# Designing a nanobody against an ACT domain-containing protein

The target was an ACT domain-containing protein from Alphaproteobacteria.

Target sequence: MATSNTNTGEAGTPENDGAPPVACFSVLTEADPSAVPRVLEIFALRDLIPSQIHVTRSGGDNVRAPESELTIDVQVSGVGRDASEAIARKLRAIICVHSVLTSERQPHSSL

Starting nanobody, numbered sequentially rather than by an antibody scheme: QVQLVESGGGLVQAGGSLRLSCAASRRGLIIYTMAWFRQAPGKEREFVAKIRWRNGSATYGDSVKGRFTISRDKGKNTVYLQMDSLKPEDTAVYYCAAHAYVLDGGEKVYYDYWGQGTQVTVSS

Computed backbone of the complex, before any changes:
């Protein structure tokens, strides 16, 4: 069992500071040019820098079906359960956002 | 100019039901999504329900899931919110909202539109 405090302690040792869980958000939106910026602004306003952002457009094509949808996947560290729920509520308040799914993964091999 | 006009609000006892409606008043408006939000005094605006206009797919806020049902009538550009099993906690001003565009000179112009709100009061 790794101890959170070492006697040789460099300031809160990396092992003791183990990486926080990664909050994952899967956001489904209309394919509207403003959707990605509006989604990302929610994180920016909380002083959060996502570790990954992945956007996929699906449905229709540019020529024949102008309507399509976006899936915006955002991963962010250092966000607890309460903050993740608050972010999801803010994301759902964006009118062009259809749904938000949240999940959590551990960044360490201990999982 | 787009107007969203809510109706159906009022006073109801706990356990009761209300049906809200909201009509969008502009020709040429192409609606992507319509939604209901609510705001109680001193609280942030809360997402209640939204419906994707094209296919009728609906999503709900956790506090209303199972009790509220959103539906639409595409021919009337109208969205409805059926509110059942009302609780005092549901007391709020309810706002209709839409994400939509109009064509302006052949260009799509996208807007979020909001209604003026309708009061729902649930007494214990």
């Amino acid at each position: 069992m790794a101890t959170s405090n070492t006697n040789t302690g460099e300031a809160g040792t990396p092992e003791n500071d183990g990486a926080p869980p990664v909050a994952c958000f899967s956001v489904l939106t209309e394919a509207d040019p403003s959707a990605v910026p509006r989604v990302l602004e929610i994180f920016a306003l909380r002083d959060l820098i996502p570790s990954q952002i992945h956007v996929t457009r699906s449905g229709g094509d540019n020529v024949r079906a102008p309507e399509s949808e976006l899936t915006i996947d955002v991963q962010v560290s250092g966000v607890g359960r309460d903050a993740s729920e608050a972010i999801a509520r803010k994301l759902r308040a964006i009118i062009c956002v259809h749904s938000v799914l949240t999940s959590e993964r551990q960044p360490h091999s201990s999982l | 100019q787009v107007q969203l006009v809510e109706s159906g609000g009022g006073l109801v006892q706990a356990g009761g039901s209300l049906r809200l409606s909201c009509a969008a008043s502009r020709r040429g408006l192409i609606i992507y999504t319509m939604a209901w939000f609510r705001q109680a005094p001193g609280k942030e605006r809360e997402f209640v329900a939204k419906i994707r206009w094209r296919n009728g797919s609906a999503t709900y806020g956790d506090s209303v899931k199972g009790r509220f049902t959103i539906s639409r009538d595409k021919g009337k550009n109208t969205v409805y919110l059926q509110m059942d099993s009302l609780k005092p906690e549901d007391t709020a001003v309810y706002y209709c909202a839409a994400h939509a565009y109009v064509l302006d000179g052949g260009e799509k112009v996208y807007y979020d539109y909001w209604g003026q709100g309708t009061q729902v009061t649930v007494s214990s």

All structures and outcomes here were computed rather than measured, so the effects are likely but remain unverified.

## Step 1: His99→Leu

The predicted outcome of His99→Leu, in the binder's CDR3, was a loss. Histidine had hydrogen-bonded to target Asp32 while resting against that residue, Ile95 and Cys96. Leucine kept the same neighbors but could not make the bond, which probably mattered in this setting. The starting design remained the running best.

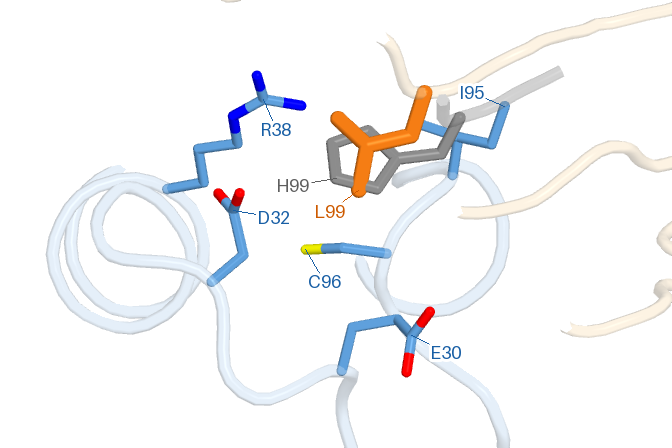
His99→Leu near target Asp32, Ile95 and Cys96, with the old side chain gray, the new one orange and target residues blue. In every panel, a dashed line is a polar contact in that particular model; the text follows the consensus of the predictions, so the two can differ.

## Step 2: Tyr32→Phe, Thr33→Val, Arg52→Leu and His99→Tyr

If Tyr32→Phe, Thr33→Val, Arg52→Leu and His99→Tyr were introduced together, binding was expected to stay about the same. In CDR1, Phe32 added contact with target Pro66, and Val33 with target Glu30. Tyr99 also reached Glu30 and preserved the hydrogen bond to target Asp32. In CDR2, Leu52 gave up arginine's salt bridges to target Glu30 and Glu69 and its hydrogen bond to His98, though binder Arg54 now paired with Glu69. Gains and losses may have canceled, and the set was not kept.

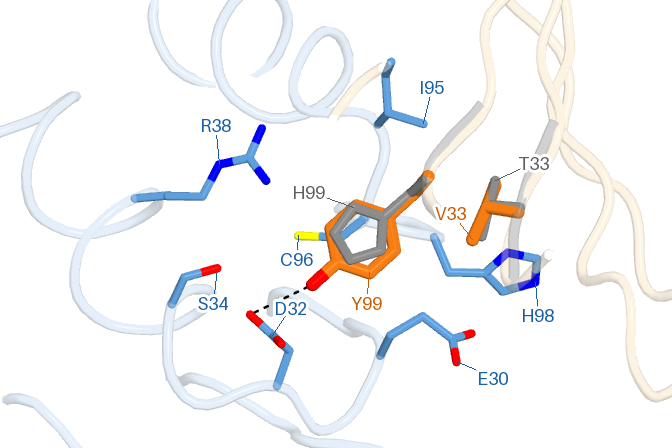
His99→Tyr and Thr33→Val, with target Glu30, Asp32, Ile95 and Cys96.

## Step 3: Asp112→Tyr

With Asp112→Tyr in CDR3, predicted binding was stronger than for the running best. Aspartate had formed a salt bridge with target Arg38 and touched Ile95. Tyrosine lay against both and hydrogen-bonded to Ser34, a helical residue like Arg38. A broad ring with a polar tip apparently suited this patch better than a small charge, although a new salt bridge from binder Arg54 to target Glu69 may also have helped. This became the running best.

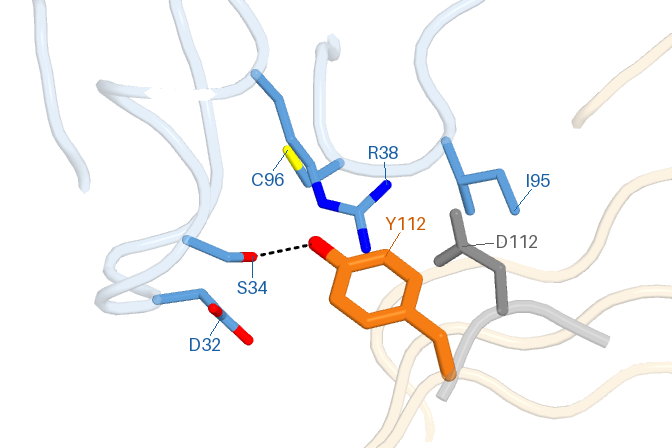
Asp112→Tyr beside target Ser34, Arg38 and Ile95.

## Step 4: Lys108→Asp

The computed effect of Lys108→Asp on binding was unfavorable. This CDR3 lysine had leaned against target Val63, whereas the shorter aspartate made no lasting contact. New contacts elsewhere, including binder Tyr101 with target Arg64, evidently did not compensate. Lys108 stayed.

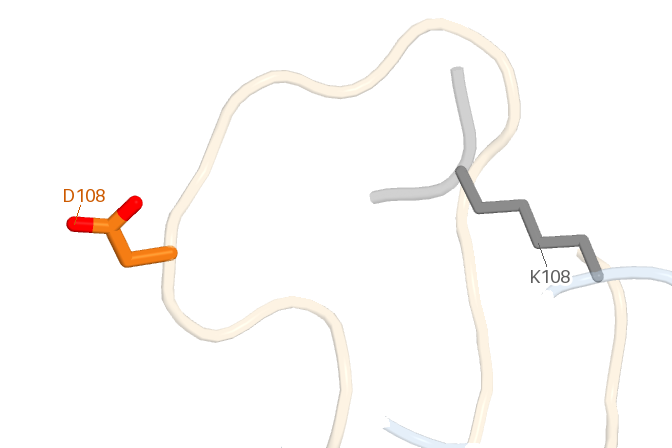
Lys108→Asp, with the old binder laid onto the new pose and no target residue close enough to draw.

## Step 5: Leu29→Phe

Leu29→Phe, in CDR1, was a predicted loss for binding. Neither side chain held a steady contact with the target, so the contacts did not explain the result. Leu29 was retained.

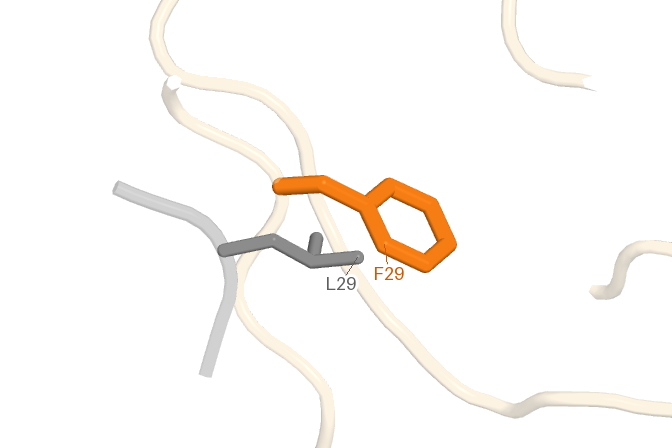
Leu29→Phe, with no target residue near enough to be shown.

## Step 6: Tyr112→Asn

The modelled outcome of Tyr112→Asn was a large loss. Asparagine still touched target Ile95 but lost the hydrogen bond to Ser34 and the contact with Arg38. Binder Arg54 also parted from target Glu69. A short amide seemed unable to span the patch the ring had covered, and Tyr112 stayed.

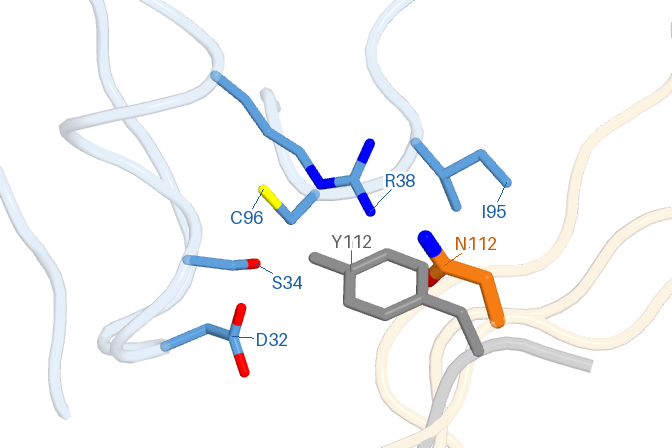
Tyr112→Asn beside target Ser34, Arg38 and Ile95.

## Step 7: Tyr32→Val, Thr33→Asp, Thr59→Tyr and Tyr112→Arg

If Tyr32→Val, Thr33→Asp, Thr59→Tyr and Tyr112→Arg were combined, binding was expected to weaken greatly. The variant could not be placed reliably on the target. Binder Tyr32 had touched target Glu30, Thr33 had touched Ile95, and Thr59 in CDR2 had grazed Arg92 and His98. A charge beside hydrophobic Ile95, or an arginine facing target Arg38, could have been costly, but no single substitution could be blamed. All were discarded.

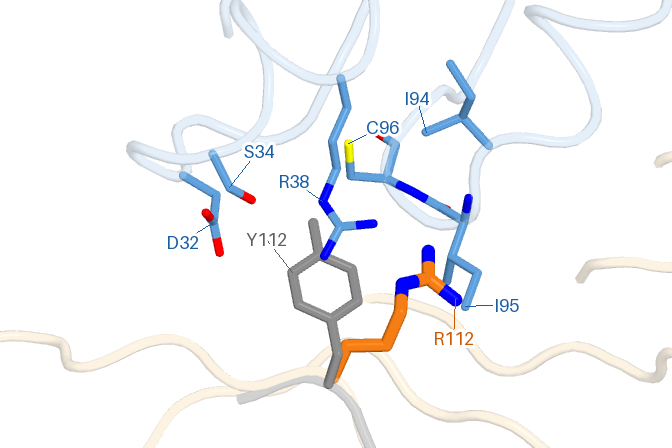
Tyr112→Arg, with the variant laid onto the earlier design's pose near target Ser34, Arg38 and Ile95.

## Step 8: Arg52→Tyr

With Arg52→Tyr in place, predicted binding was far weaker than for the running best. Arginine had formed salt bridges to target Glu30 and Glu69 and hydrogen-bonded to His98, on a strand. No trustworthy binding arrangement emerged for tyrosine, whose stiff, neutral ring was presumably a poor substitute in this acidic spot. Arg52 stayed.

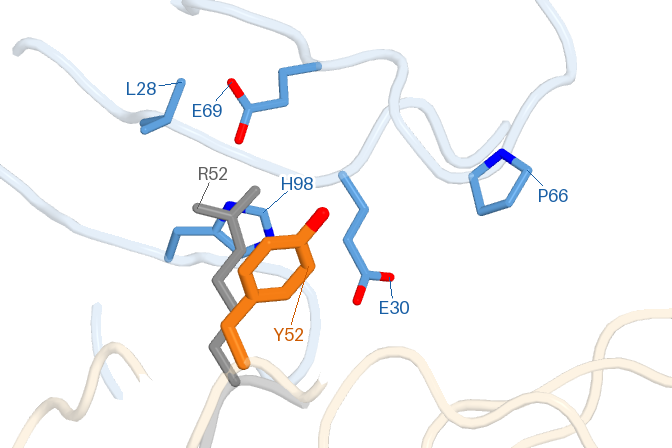
Arg52→Tyr with target Glu30, Glu69 and His98.

## Step 9: Arg52→Gln

The computed effect of Arg52→Gln was strongly unfavorable. Glutamine preserved the contact and hydrogen bond with target His98 but lost both salt bridges, which pointed to arginine's charge and reach as its main contribution. Leucine had been tolerated here in step 2, but alongside other substitutions and with binder Arg54 taking over at target Glu69. Arg52 was again retained.

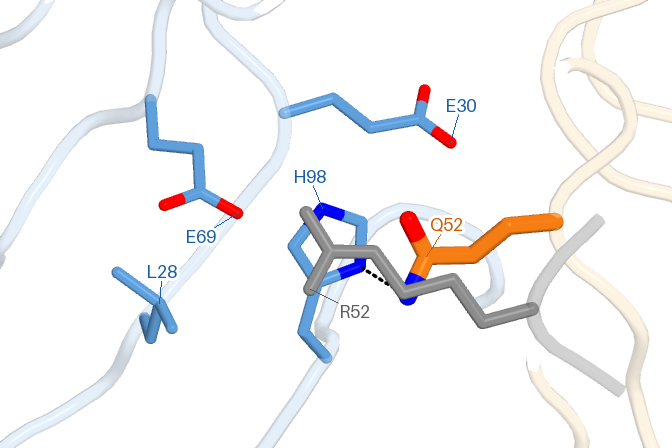
Arg52→Gln with target Glu30, Glu69 and His98.

## Step 10: Tyr112→His

Tyr112→His was a large predicted loss for binding. The variant's position on the target was too uncertain to read contacts from. Histidine is aromatic and polar but shorter than tyrosine, so it may have been unable to cover target Arg38 and Ile95 while reaching Ser34. The running best was unchanged.

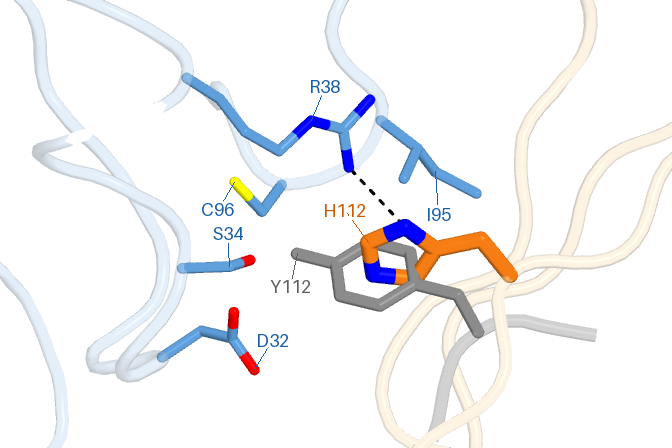
Tyr112→His with target Ser34, Arg38 and Ile95.

## Step 11: Thr59→Asp, His99→Phe, Leu103→Asn and Tyr112→Lys

The predicted outcome of Thr59→Asp, His99→Phe, Leu103→Asn and Tyr112→Lys was a large loss, with no dependable model of the complex. Binder Thr59 had been peripheral, and Leu103 in CDR3 had made no steady contact. The other substitutions removed the groups that hydrogen-bonded to target Asp32 and Ser34. Losing Tyr112 was a plausible cause given steps 6 and 10, but it was not isolated here. Nothing was carried forward.

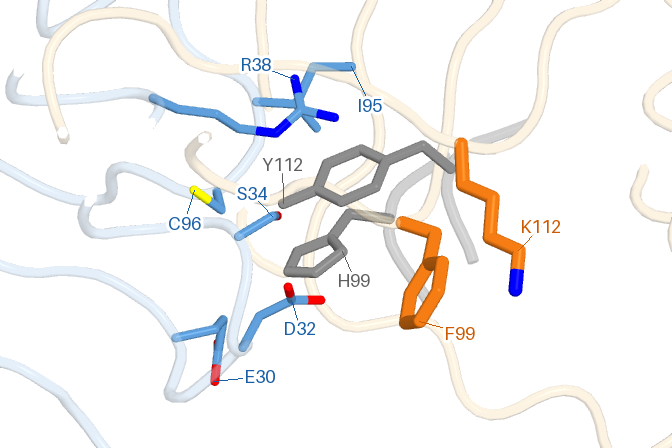
His99→Phe and Tyr112→Lys, with the variant laid onto the earlier design's pose near target Asp32, Ser34, Arg38 and Ile95.

## Step 12: Tyr32→Ala

If Tyr32→Ala was introduced, binding was expected to improve. Alanine still touched target Glu30, while binder Tyr110 in CDR3 gained a hydrogen bond to that glutamate and settled against it and Ala31. Removing one ring may have made room for another to fit this target loop. The gain came even though binder Arg52 lost its salt bridge to Glu30 and its hydrogen bond to His98, suggesting that Glu69 was its more important partner. Ala32 joined the running best.

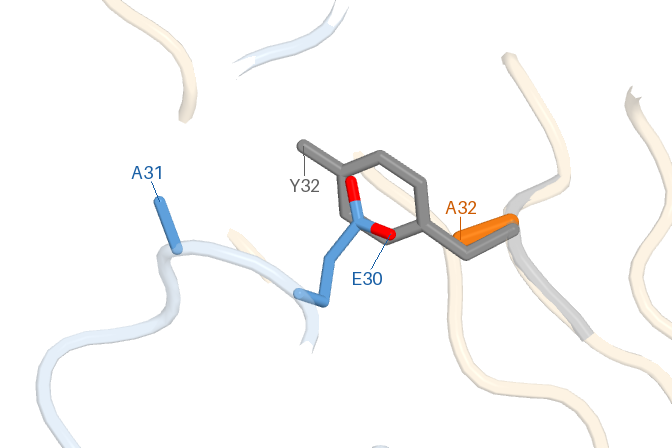
Tyr32→Ala beside target Glu30 and Ala31.

## Step 13: Arg54→Lys, His99→Leu, Glu107→Arg and Lys108→Asp

With Arg54→Lys, His99→Leu, Glu107→Arg and Lys108→Asp in place, predicted binding was stronger than for the running best. Lys54 in CDR2 lost the salt bridge to target Glu69 and only brushed Pro66, while the CDR3 residues 107 and 108 had little target contact before or after. Leu99 touched target Glu30 and Cys96 but gave up Asp32, which binder Tyr112 now contacted and hydrogen-bonded. Binder Tyr101 also came to rest on target Pro66.

His99→Leu and Lys108→Asp had each been unfavorable alone in earlier backgrounds. The handover of target Asp32 to tyrosine may have made leucine affordable, although no substitution could be credited individually. All four were carried forward.

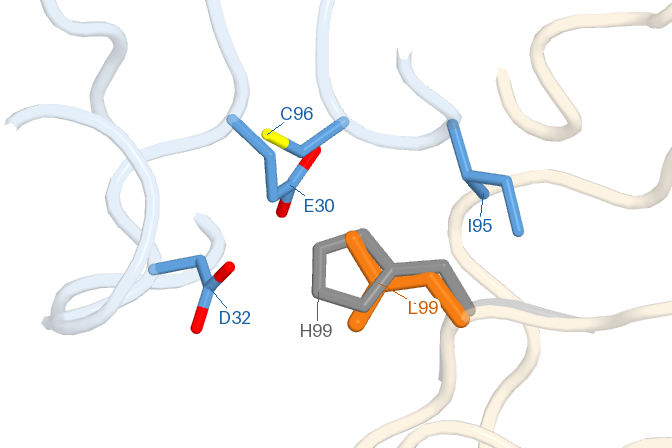
His99→Leu with target Glu30, Asp32, Ile95 and Cys96.

## Step 14: Tyr112→Phe

The modelled effect of Tyr112→Phe was unfavorable. Tyrosine had by now been hydrogen-bonding to target Asp32, Ser34 and Arg38, whereas phenylalanine retained only the contact with Ile95. Since the two differ by just a hydroxyl, that group probably anchored the ring against the polar residues. Tyr112 stayed.

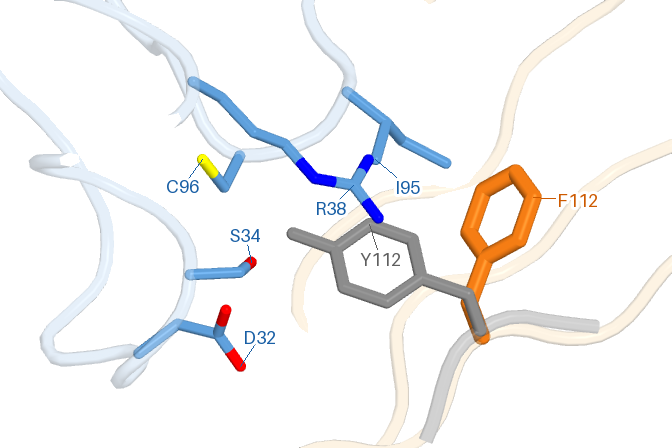
Tyr112→Phe with target Asp32, Ser34, Arg38 and Ile95.

## Step 15: Thr33→Gln

Thr33→Gln was a predicted loss for binding. Threonine had sat against target Ile95. Glutamine instead hydrogen-bonded to the backbone of target Ile95 and Val97, and to His98. Those additions did not explain the loss, though burying an amide costs it its bonds to water, and the snug nonpolar contact may have been worth more. Thr33 was kept.

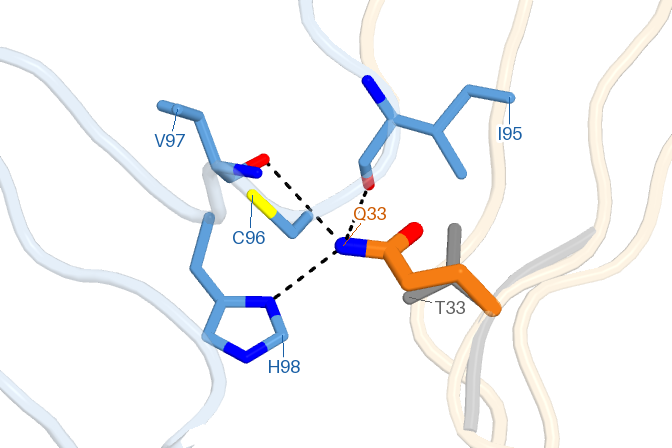
Thr33→Gln beside target Ile95, Val97 and His98.

## Step 16: Asn55→Asp, Leu99→Tyr, Asp108→Arg and Tyr112→Asp

The computed outcome of Asn55→Asp, Leu99→Tyr, Asp108→Arg and Tyr112→Asp was a loss. Position 55 in CDR2 stayed clear of the target. Tyr99 added contact with target Ile95 and a hydrogen bond to Asp32. Arg108 formed a salt bridge with target Glu30 and bonded to the backbone of Ala65 and Pro66. Asp112, however, traded tyrosine's network for a salt bridge to target Arg38, which may have outweighed those additions. The set was not adopted.

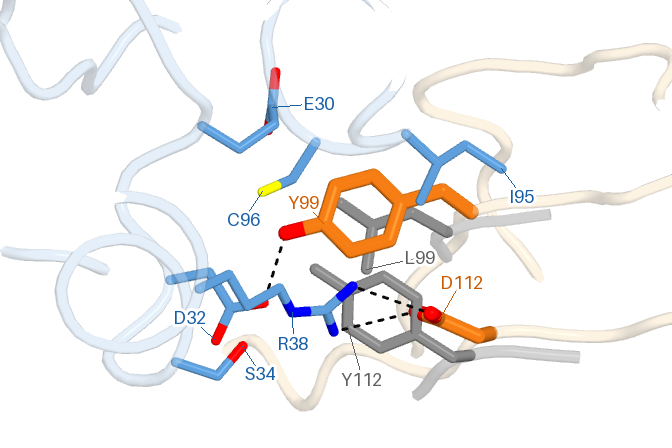
Leu99→Tyr and Tyr112→Asp with target Glu30, Asp32, Arg38 and Ile95.

## Step 17: Ala35→Met

If Ala35→Met was introduced at the end of CDR1, binding was expected to weaken. Alanine had only skimmed target Ile95. Methionine made fuller contact with it, as did binder Leu99, but framework Phe37 lost its own. The space around Ile95 was probably too tight for extra bulk, and Ala35 stayed.

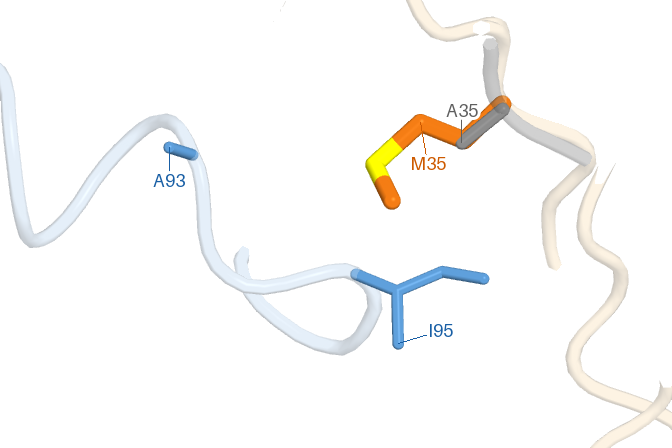
Ala35→Met beside target Ala93 and Ile95.

## Step 18: Tyr112→Asp

With Tyr112→Asp alone, predicted binding was far weaker than for the running best. A salt bridge to target Arg38 replaced tyrosine's hydrogen bonds and its contacts with Asp32 and Ile95, and binder Tyr110 lost touch with target Ala31. Aspartate may also have been repelled by target Asp32. The milder loss in step 16 suggested that the accompanying substitutions had partly compensated. Tyr112 was retained.

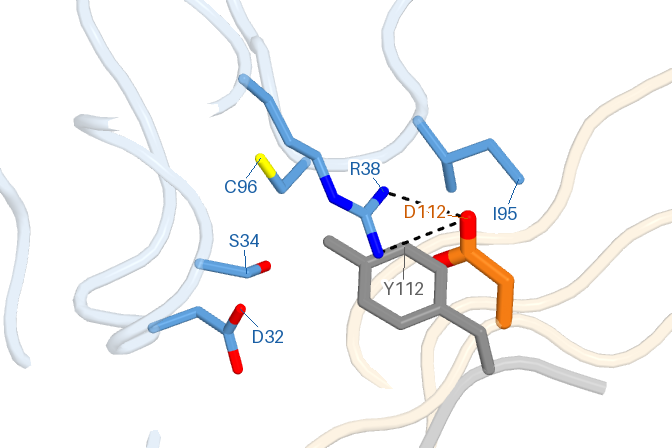
Tyr112→Asp with target Asp32, Ser34, Arg38 and Ile95.

## The resulting design

The best design overall came from step 13. It carried Tyr32→Ala, Arg54→Lys, His99→Leu, Glu107→Arg, Lys108→Asp and Asp112→Tyr, and was predicted to bind far better than the start, with a confidently modelled interface.

Final sequence: QVQLVESGGGLVQAGGSLRLSCAASRRGLIIATMAWFRQAPGKEREFVAKIRWKNGSATYGDSVKGRFTISRDKGKNTVYLQMDSLKPEDTAVYYCAALAYVLDGGRDVYYYYWGQGTQVTVSS

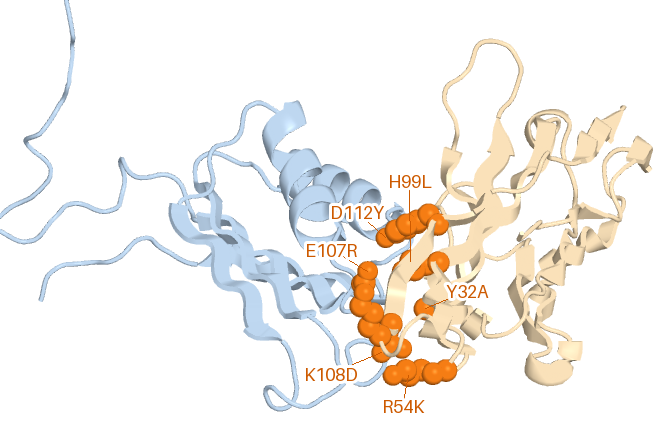
The whole final complex, with the target pale blue, the binder pale orange and side chains that differ from the start as orange spheres.

## What this target wants from a binder

Above all, the predictions favored tyrosine at binder position 112, with its ring against target Arg38 and Ile95 and hydrogen bonds to Asp32, Ser34 and Arg38. Phenylalanine, histidine, asparagine and aspartate all fared worse. They also favored arginine at binder position 52, facing target Glu69 and His98, and a small residue at binder position 32, which apparently let Tyr110 engage target Glu30.

Target Ile95 formed a hydrophobic center surrounded by binder Thr33, Phe37, Tyr112 and framework Trp114. Nearby, binder Leu99 covered target Cys96 and Tyr101 met Pro66. Binder Lys50 hydrogen-bonded to the backbone of target Arg92, Ile94 and Val97, while in the framework Phe47 touched target Ala93 and Asp62 paired with Arg89, though none of these three positions was varied.

The predictions argued against larger side chains at binder positions 33 and 35 around target Ile95, and against removing a partner for target Asp32 or Glu69 unless another binder residue supplied one. They favored a good fit over simply adding hydrogen bonds or salt bridges.